Reading a nanobody interface on the P4 primase helicase domain

The surface this nanobody covers is a largely helical, hydrophobic patch with charged side chains and loops around its rim. It belongs to the SF3 helicase domain of the putative P4-specific DNA primase from Enterobacteria phage P4. All structures and effects on binding here are computed, so treat them as plausible guesses, not measurements.

Target sequence: EKRDVILAALFMVLANRYDWQLFLEVTGPGGSGKSIMAEIATLLAGEDNATSATIETLESPRERAALTGFSLIRLPDQEKWSGDGAGLKAITGGDAVSVDPKYRDAYSTHIPAVILAVNNNPMRFTDRSGGVSRRRVIIHFPEQIAPQERDPQL

Starting nanobody: QVQLVESGGGLVQPGGSLRLSCAASGFNLSDDLMIWVRQAPGKGPEWIAYIYGSSIMYRDDSTKGRFTISRDNAKNTLYLQMTSLKPEDTALYYCARISIRQPLGLYRGPGTQVTVSS

In silico complex, binder last:
Amino acid sequence: EKRDVILAALFMVLANRYDWQLFLEVTGPGGSGKSIMAEIATLLAGEDNATSATIETLESPRERAALTGFSLIRLPDQEKWSGDGAGLKAITGGDAVSVDPKYRDAYSTHIPAVILAVNNNPMRFTDRSGGVSRRRVIIHFPEQIAPQERDPQL
Amino acid sequence: QVQLVESGGGLVQPGGSLRLSCAASGFNLSDDLMIWVRQAPGKGPEWIAYIYGSSIMYRDDSTKGRFTISRDNAKNTLYLQMTSLKPEDTALYYCARISIRQPLGLYRGPGTQVTVSS
């Protein structure tokens, strides 16, 4: 049931259950529930514990070195990216990955974060092993009319 | 119409206690995920306590054992009992409702100020 999947995803973020070896993707048009889902996830992780990145960042040992301090990594607007997602699979699967921080020697580490992709349409991966599909949980939010709920942000 | 109104904040000395209330209307708070959130000056919002059905969780690094979430379903009111208050607890405290029914929603009240100072 979609309600149960949403609850489980929110709990995954709140409890930092990166050990479930899944990544989340929310899809839908702009102004849909996907933006609200991402806002809720950020609140539950704690704003200082969340960051935004690209999937290319996850694939790059240099760039992903900056992600080691976060418990939530949001990947907005990645549906045009193409590739097998090896870094994403390794991080999600709990493998140690190489990081190559500027001004320091490269080393291997785990990145213990929940990954949340936010796209209009699902990302396309060239992986044929089923490794991405087994790790990916997609929650689709259909188009919504003008927001019915109040948003205290003004 | 969904509405959340917090009360019970104020100025309190260190070591003191406060009980915050969040009166809900337009929905039954027992049906949704409810959380208490605080925001100190210059910091991002920080969840404190969460209740959904019989499940309760606390963000436990700074408030462990001092704060207790509860609800009264008959009054449709959420509570946060705070004890042993410290100056670092000074913040705007608000409740939030996460509606997982369609449509998905995040609703928050205007908050109630808690100031812990001598």

Numbering runs sequentially along each chain, with no antibody scheme. In the starting model, the binder's CDR3 sets I100 against target R3, I6 and L7, while binder I98, L104 and L106 gather around target I40. In CDR2, Y52 hydrogen bonds to target R3 and leans on target L7, and binder Y50 and M57 cover target L14. Binder I35 and framework residues V37, P45 and W47 cover target L43 and L44.

1. Y52F, M57R, P103N and G105F go into the starting design. Predicted verdict: a greatly impaired binder. In CDR2, F52 lacks the hydroxyl for bonding to target R3, and R57 puts a charge where methionine lay on target F11 and L14. The two CDR3 positions had only grazed the target. No reliable pose emerges, so these are suspicions, and the start remains the running best.

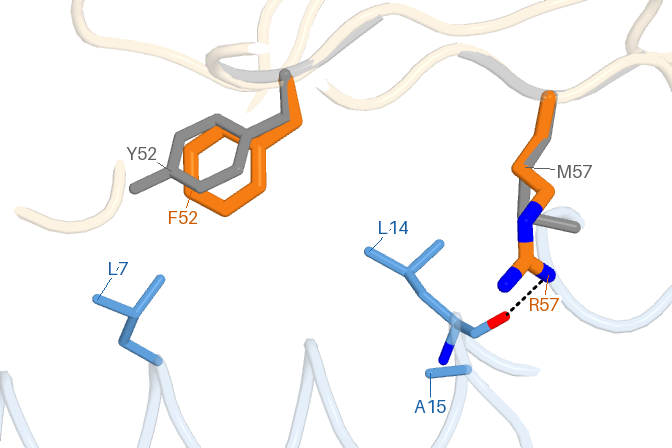
M57R and Y52F near target L7, L14 and A15, with the old binder overlaid on the new pose, old side chains gray, new ones orange and target residues blue. In every panel, a dashed line is a polar contact in that particular model; the text goes by what most predictions agree on, which may be fewer bonds.

2. So here's the deal with I100L: it is predicted to bind about the same. This CDR3 leucine keeps target R3 and L7 but lets go of target I6. The pose shifts, costing binder Y52 its hydrogen bond while binder R108 gains a salt bridge to target E39. Gains and losses plausibly cancel, and the edit is not kept.

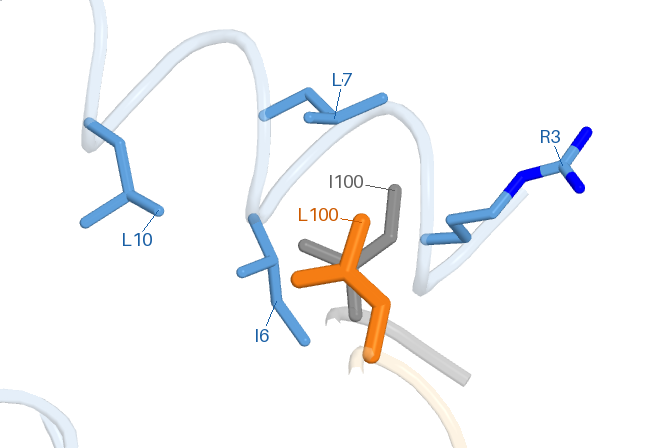
I100L beside target R3, I6, L7 and L10.

3. Binding-wise, the variant with Y50W, P103K, G105W and Y107I is predicted to be badly impaired. Binder Y50 had rested on target L14, and binder Y107 on target E149. Two new tryptophans may crowd the interface, but the model cannot place this binder with confidence, so the cause stays open and the edits are dropped.

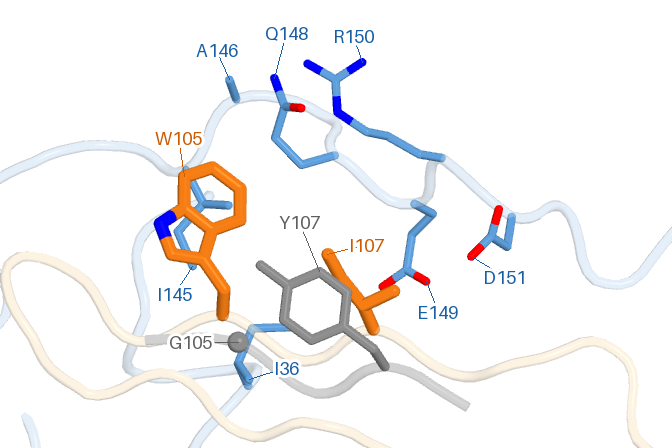
G105W and Y107I near target I36, I145, E149 and D151.

4. The set I35W, Y52N, I100S and Q102D is likely a major setback. It shrinks both binder side chains that covered target L7 and enlarges the CDR1 residue that met target L43. Small polar groups would shield a leucine poorly, although there is no dependable pose to check that against. The running best stands.

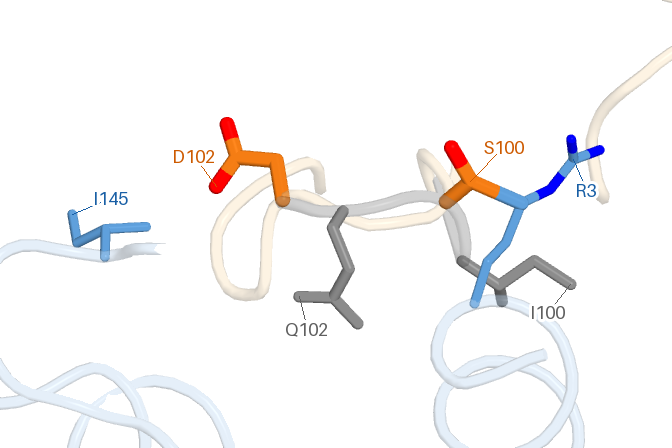
I100S and Q102D with target R3 and I145, the old binder overlaid on the new pose.

5. Carrying Y52F, M57R, I100L and Q102Y, the binder forms a predicted interaction far weaker than that of the running best. Its placement is again uncertain, and nothing is kept. Since I100L alone is tolerated, suspicion falls on the CDR2 pair shared with trial 1, though a bulky Y102 could contribute.

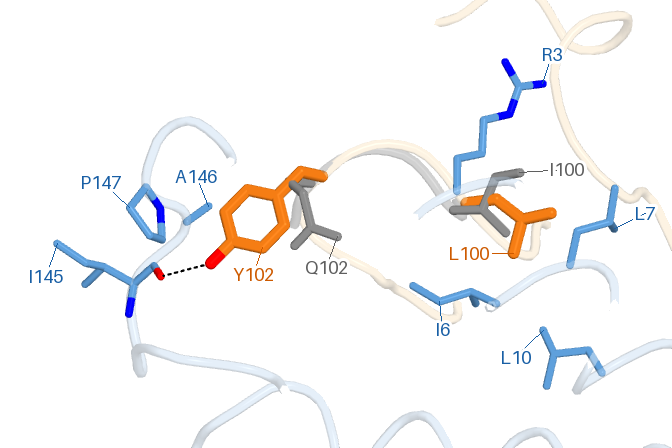
Q102Y and I100L near target R3, I6, L7 and I145.

6. Next come M57R, Y58V and I100L. Predicted verdict: an impaired binder. Where binder M57 covered target F11 and L14, arginine only brushes F11, and its charge probably suits that greasy spot poorly. Binder position 58 makes no lasting contact either way. As in trial 2, binder L100 gives up target I6 and binder Y52 loses its hydrogen bond. The set is discarded with no single culprit established.

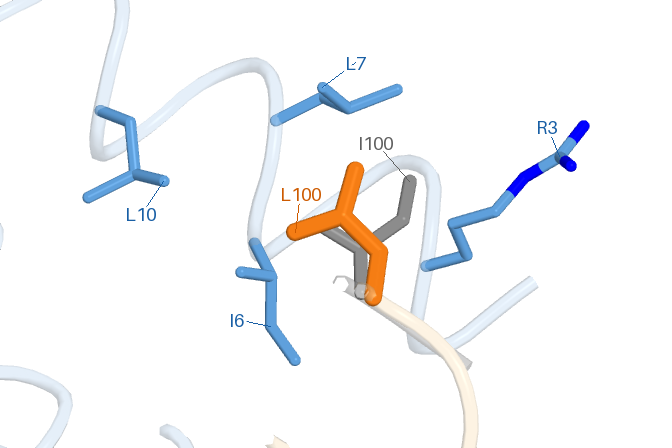
I100L among target R3, I6, L7 and L10.

7. The story with L104M is that it is predicted to bind worse. Binder L104, in CDR3, nestles among target I36, M37, I40 and F141. Methionine reaches target I6 but leaves target I40, which binder L106 also loses. A compact, branched side chain seems to fit this pocket better than a long, flexible one, so leucine stays.

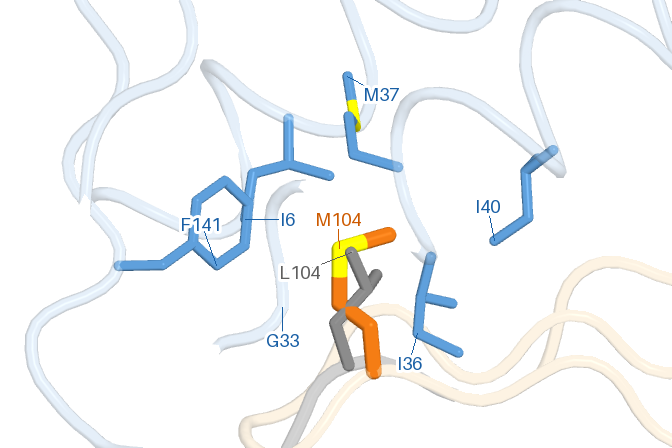
L104M amid target I6, I36, M37, I40 and F141.

8. With D31N, I100L, R101D and Q102R, predicted binding is improved. In CDR3, R101 had no stable partner, whereas D101 forms a salt bridge with target R3. Binder R102 pairs with target E143, where glutamine had only skimmed target K2 and I6. In CDR1, the N31 backbone hydrogen bonds to target R3, and binder L100 sits on target R3 and L7. Better charge matching is the likely explanation, particularly as I100L alone changes little. All four edits enter the new running best.

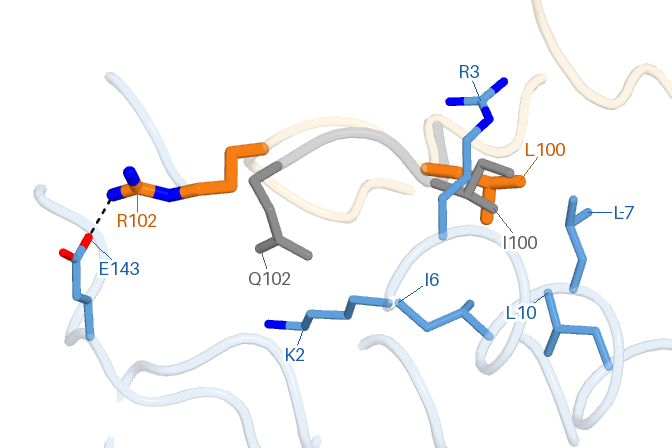
I100L and Q102R with target K2, R3, I6, L7 and E143.

9. Adding G53E, M57G and R102P is likely an improvement. None of the new residues holds a steady contact: binder position 57 gives up target F11 and L14, and position 102 loses its salt bridge. However, binder Y50 now covers target F11, and binder R108 pairs with target E39. Glycine may make room for the tyrosine, and proline may stiffen CDR3, but neither idea is tested separately. All three are carried forward.

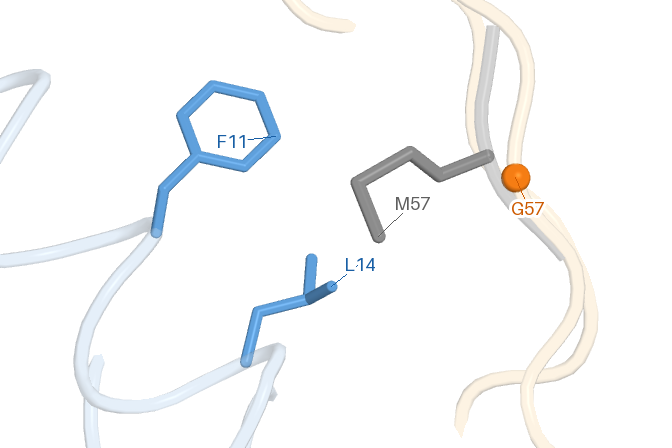
M57G beside target F11 and L14.

10. Carrying R59N, the binder is expected to hold the target far more weakly than the running best does. This CDR2 arginine only grazes target A45, G46 and N49, and asparagine instead grazes target L14. Yet the pose shifts, with binder V37 leaving target L43 and binder W47 losing both its packing and its hydrogen bond at target L44. R59 may help seat the framework, something its light contacts would not suggest, and it is retained.

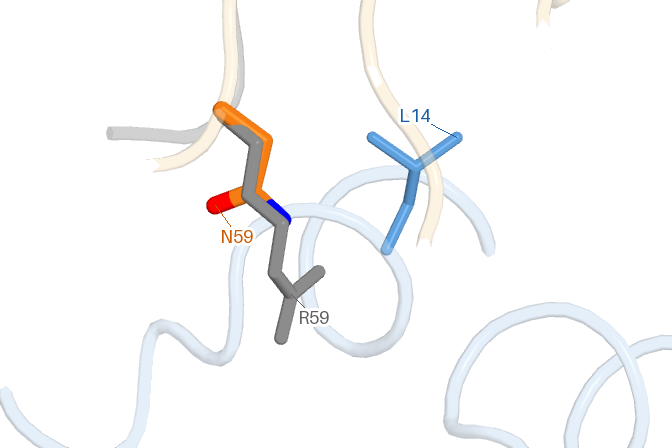
R59N near target L14, the old binder overlaid on the new pose.

11. L100D is tried alone. Predicted verdict: a severely impaired binder. The aspartate gains a salt bridge and a hydrogen bond to target R3 but abandons target L7. The binder moves, and its Y52 and D101 both lose their bonds to that same arginine. The new charge appears to compete for an occupied partner while removing hydrophobic cover, so L100 stays.

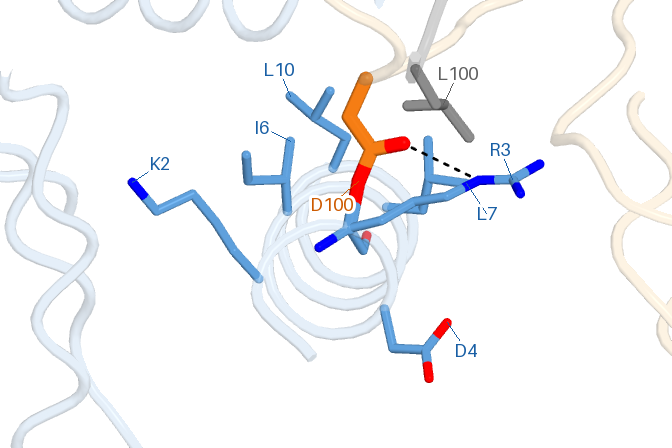
L100D among target R3, D4, I6 and L7.

12. Here's the deal with N28T, Y52F, S99P and P103N: the variant is predicted to bind far worse. Of these binder positions, only Y52 had steady contacts, with target R3 and L7. Losing its hydroxyl could matter, as could a proline bending CDR3, but the pose is too uncertain to say. None is kept.

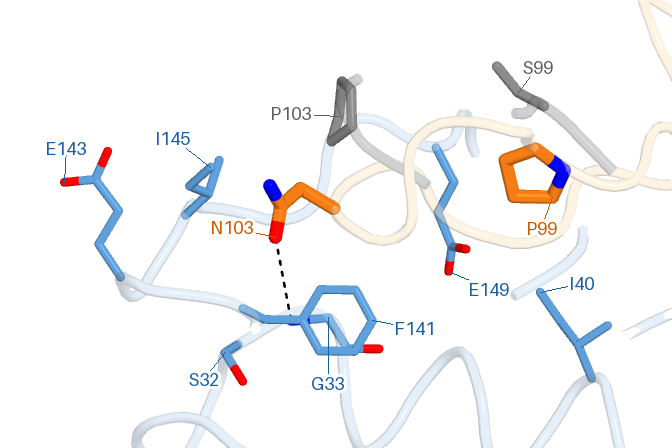
P103N and S99P near target I40, F141, E143 and E149.

13. Binding-wise, the N31D reversion is modelled as essentially unchanged. In the present background, either CDR1 side chain just brushes target R3, and contacts elsewhere are traded in both directions. That suggests the gain in trial 8 owes more to its CDR3 edits. The running best keeps N31.

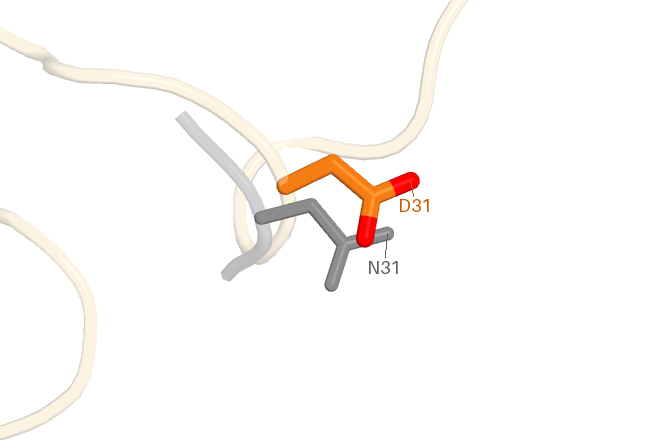
N31D, with no target residue near enough to draw.

14. Combining R59A, A96V, I98Y and G105K is likely a large setback. Binder I98 had rested on target I40, with binder G105 close by, so tyrosine and lysine may overfill that space. Binder R59, already sensitive in trial 10, also goes. With no trustworthy pose to separate these explanations, the set is left behind.

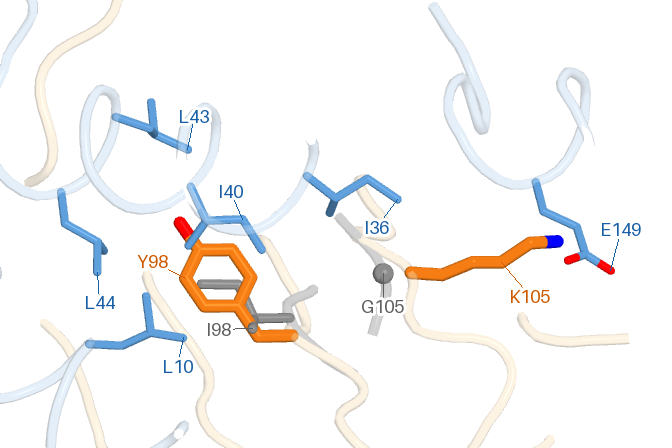
I98Y and G105K near target I36, I40, L43 and L44.

15. Carrying P103G, the binder forms a predicted interaction slightly stronger than that of the running best. Neither residue has a lasting contact with the target, so contacts don't explain the gain. Glycine might let CDR3 relax next to binder L104. The edit is carried forward.

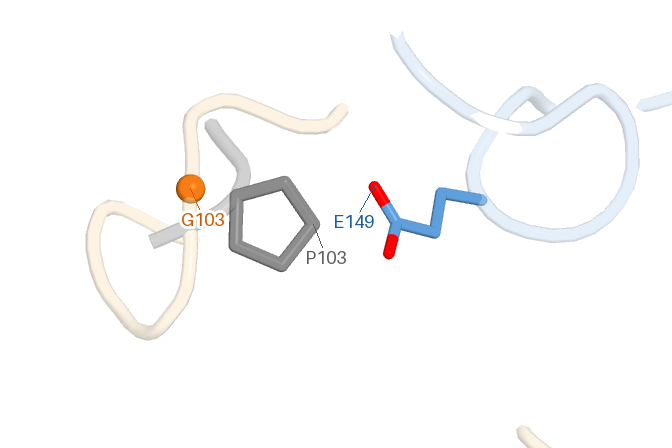
P103G near target E149.

16. Now take Y50L, A96I and Y107R. Predicted verdict: an impaired binder. The ring of binder Y50 spanned target F11 and L14, while leucine only skims target L14 and L44. Binder position 96 still just grazes target L43. Binder R107 gains a hydrogen bond to the target Q148 backbone, but its neighbors L106 and R108 both lose target E39. The losses presumably outweigh the gains, and the edits are dropped.

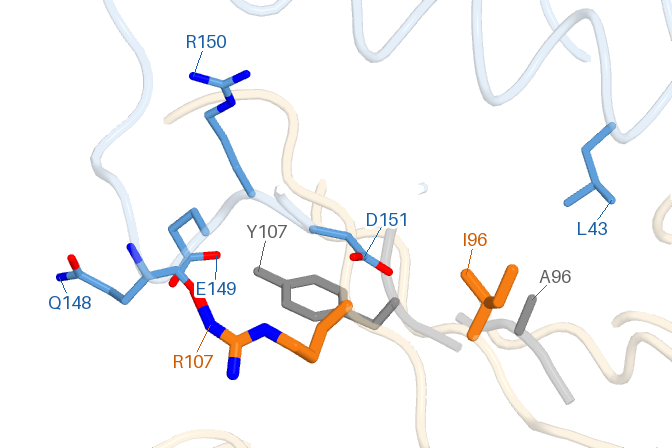
Y107R and A96I with target L43, Q148, E149 and D151.

17. As for Y52Q, L104V and G105F, the variant is expected to bind much worse. Binder Q52 hardly reaches target R3 and L7, and the shorter V104 keeps target F141 and picks up I6 but loses I36, M37 and I40. Binder F105 finds new contacts on target I145, E149 and R150. Extra contact at the rim apparently cannot repay a poorly filled center, so the running best holds.

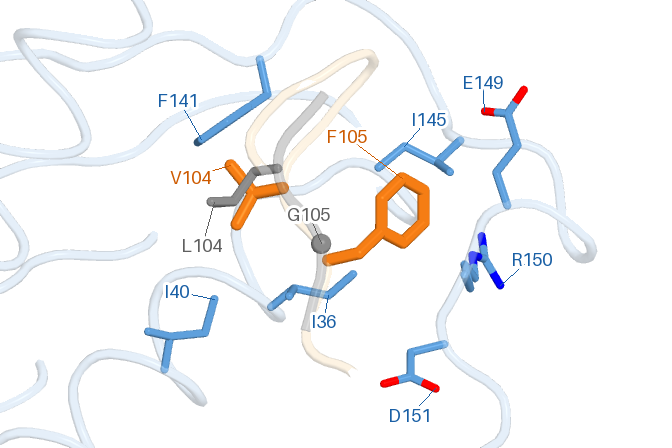
L104V and G105F among target I36, I40, F141, I145 and E149.

18. With Y52D, R59Y, L104V and Y107N, computed binding is heavily impaired. The binder loses the ring over target L7, the arginine near target A45 and some of the bulk against target I40. Earlier trials make each loss a suspect, but no convincing pose is available to settle it. Nothing carries over.

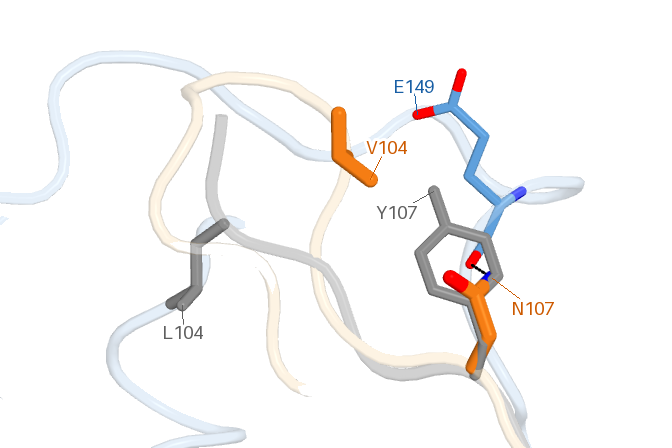
L104V and Y107N with target E149, the old binder overlaid on the new pose.

19. The trio R59W, D101Q and L106I is likely a setback. Binder W59 settles on target L14, neutral Q101 forfeits the salt bridge to target R3, and binder I106 keeps target I40 but exchanges E39 and L43 for L154. The pose shifts, and framework V37, P45 and W47 each lose a contact. This echoes the movement after R59N, though any of the three edits could contribute, and none is kept.

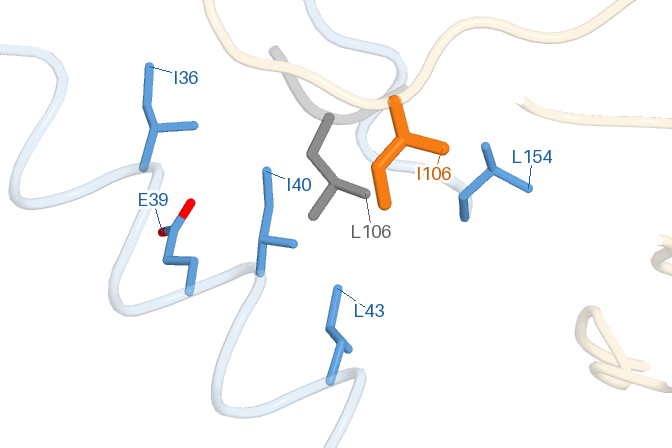
L106I among target I36, E39, I40, L43 and L154.

The best design overall is the one from trial 15, predicted to bind far better than the start. Relative to the starting sequence it carries D31N, G53E, M57G, I100L, R101D, Q102P and P103G.

Final nanobody: QVQLVESGGGLVQPGGSLRLSCAASGFNLSNDLMIWVRQAPGKGPEWIAYIYESSIGYRDDSTKGRFTISRDNAKNTLYLQMTSLKPEDTALYYCARISLDPGLGLYRGPGTQVTVSS

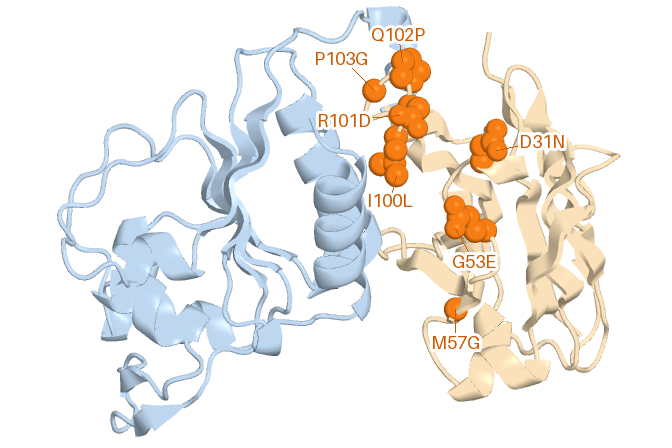
The final complex, with the target pale blue, the binder pale orange and the side chains that differ from the start as orange spheres.

So what does this target want? The predictions favor an aliphatic center in the binder's CDR3: leucine at 104 for the pocket of target I36, M37, I40 and F141, leucine or isoleucine at 100 over target L7, and binder I98 and L106 around target I40. In CDR2 they favor tyrosines, with Y50 covering target F11 and L14 and Y52 bonding to target R3, although both are only ever replaced alongside other edits.

At the rim, the favored designs match charges, pairing binder D101 with target R3 and binder R108 with target E39. They also keep framework V37, P45 and W47 seated along target L43, L44 and E47, apparently helped by arginine at binder position 59. Glycine is acceptable at binder 57 and slightly preferred over proline at 103, while position 31 takes asparagine or aspartate.

The predictions argue most directly against aspartate at binder 100, methionine at 104 and asparagine at 59. With less certainty, they discourage arginine at 57, valine at 104 and bulky residues at 105. A new salt bridge or rim contact is not expected to pay if it uncovers the hydrophobic patch.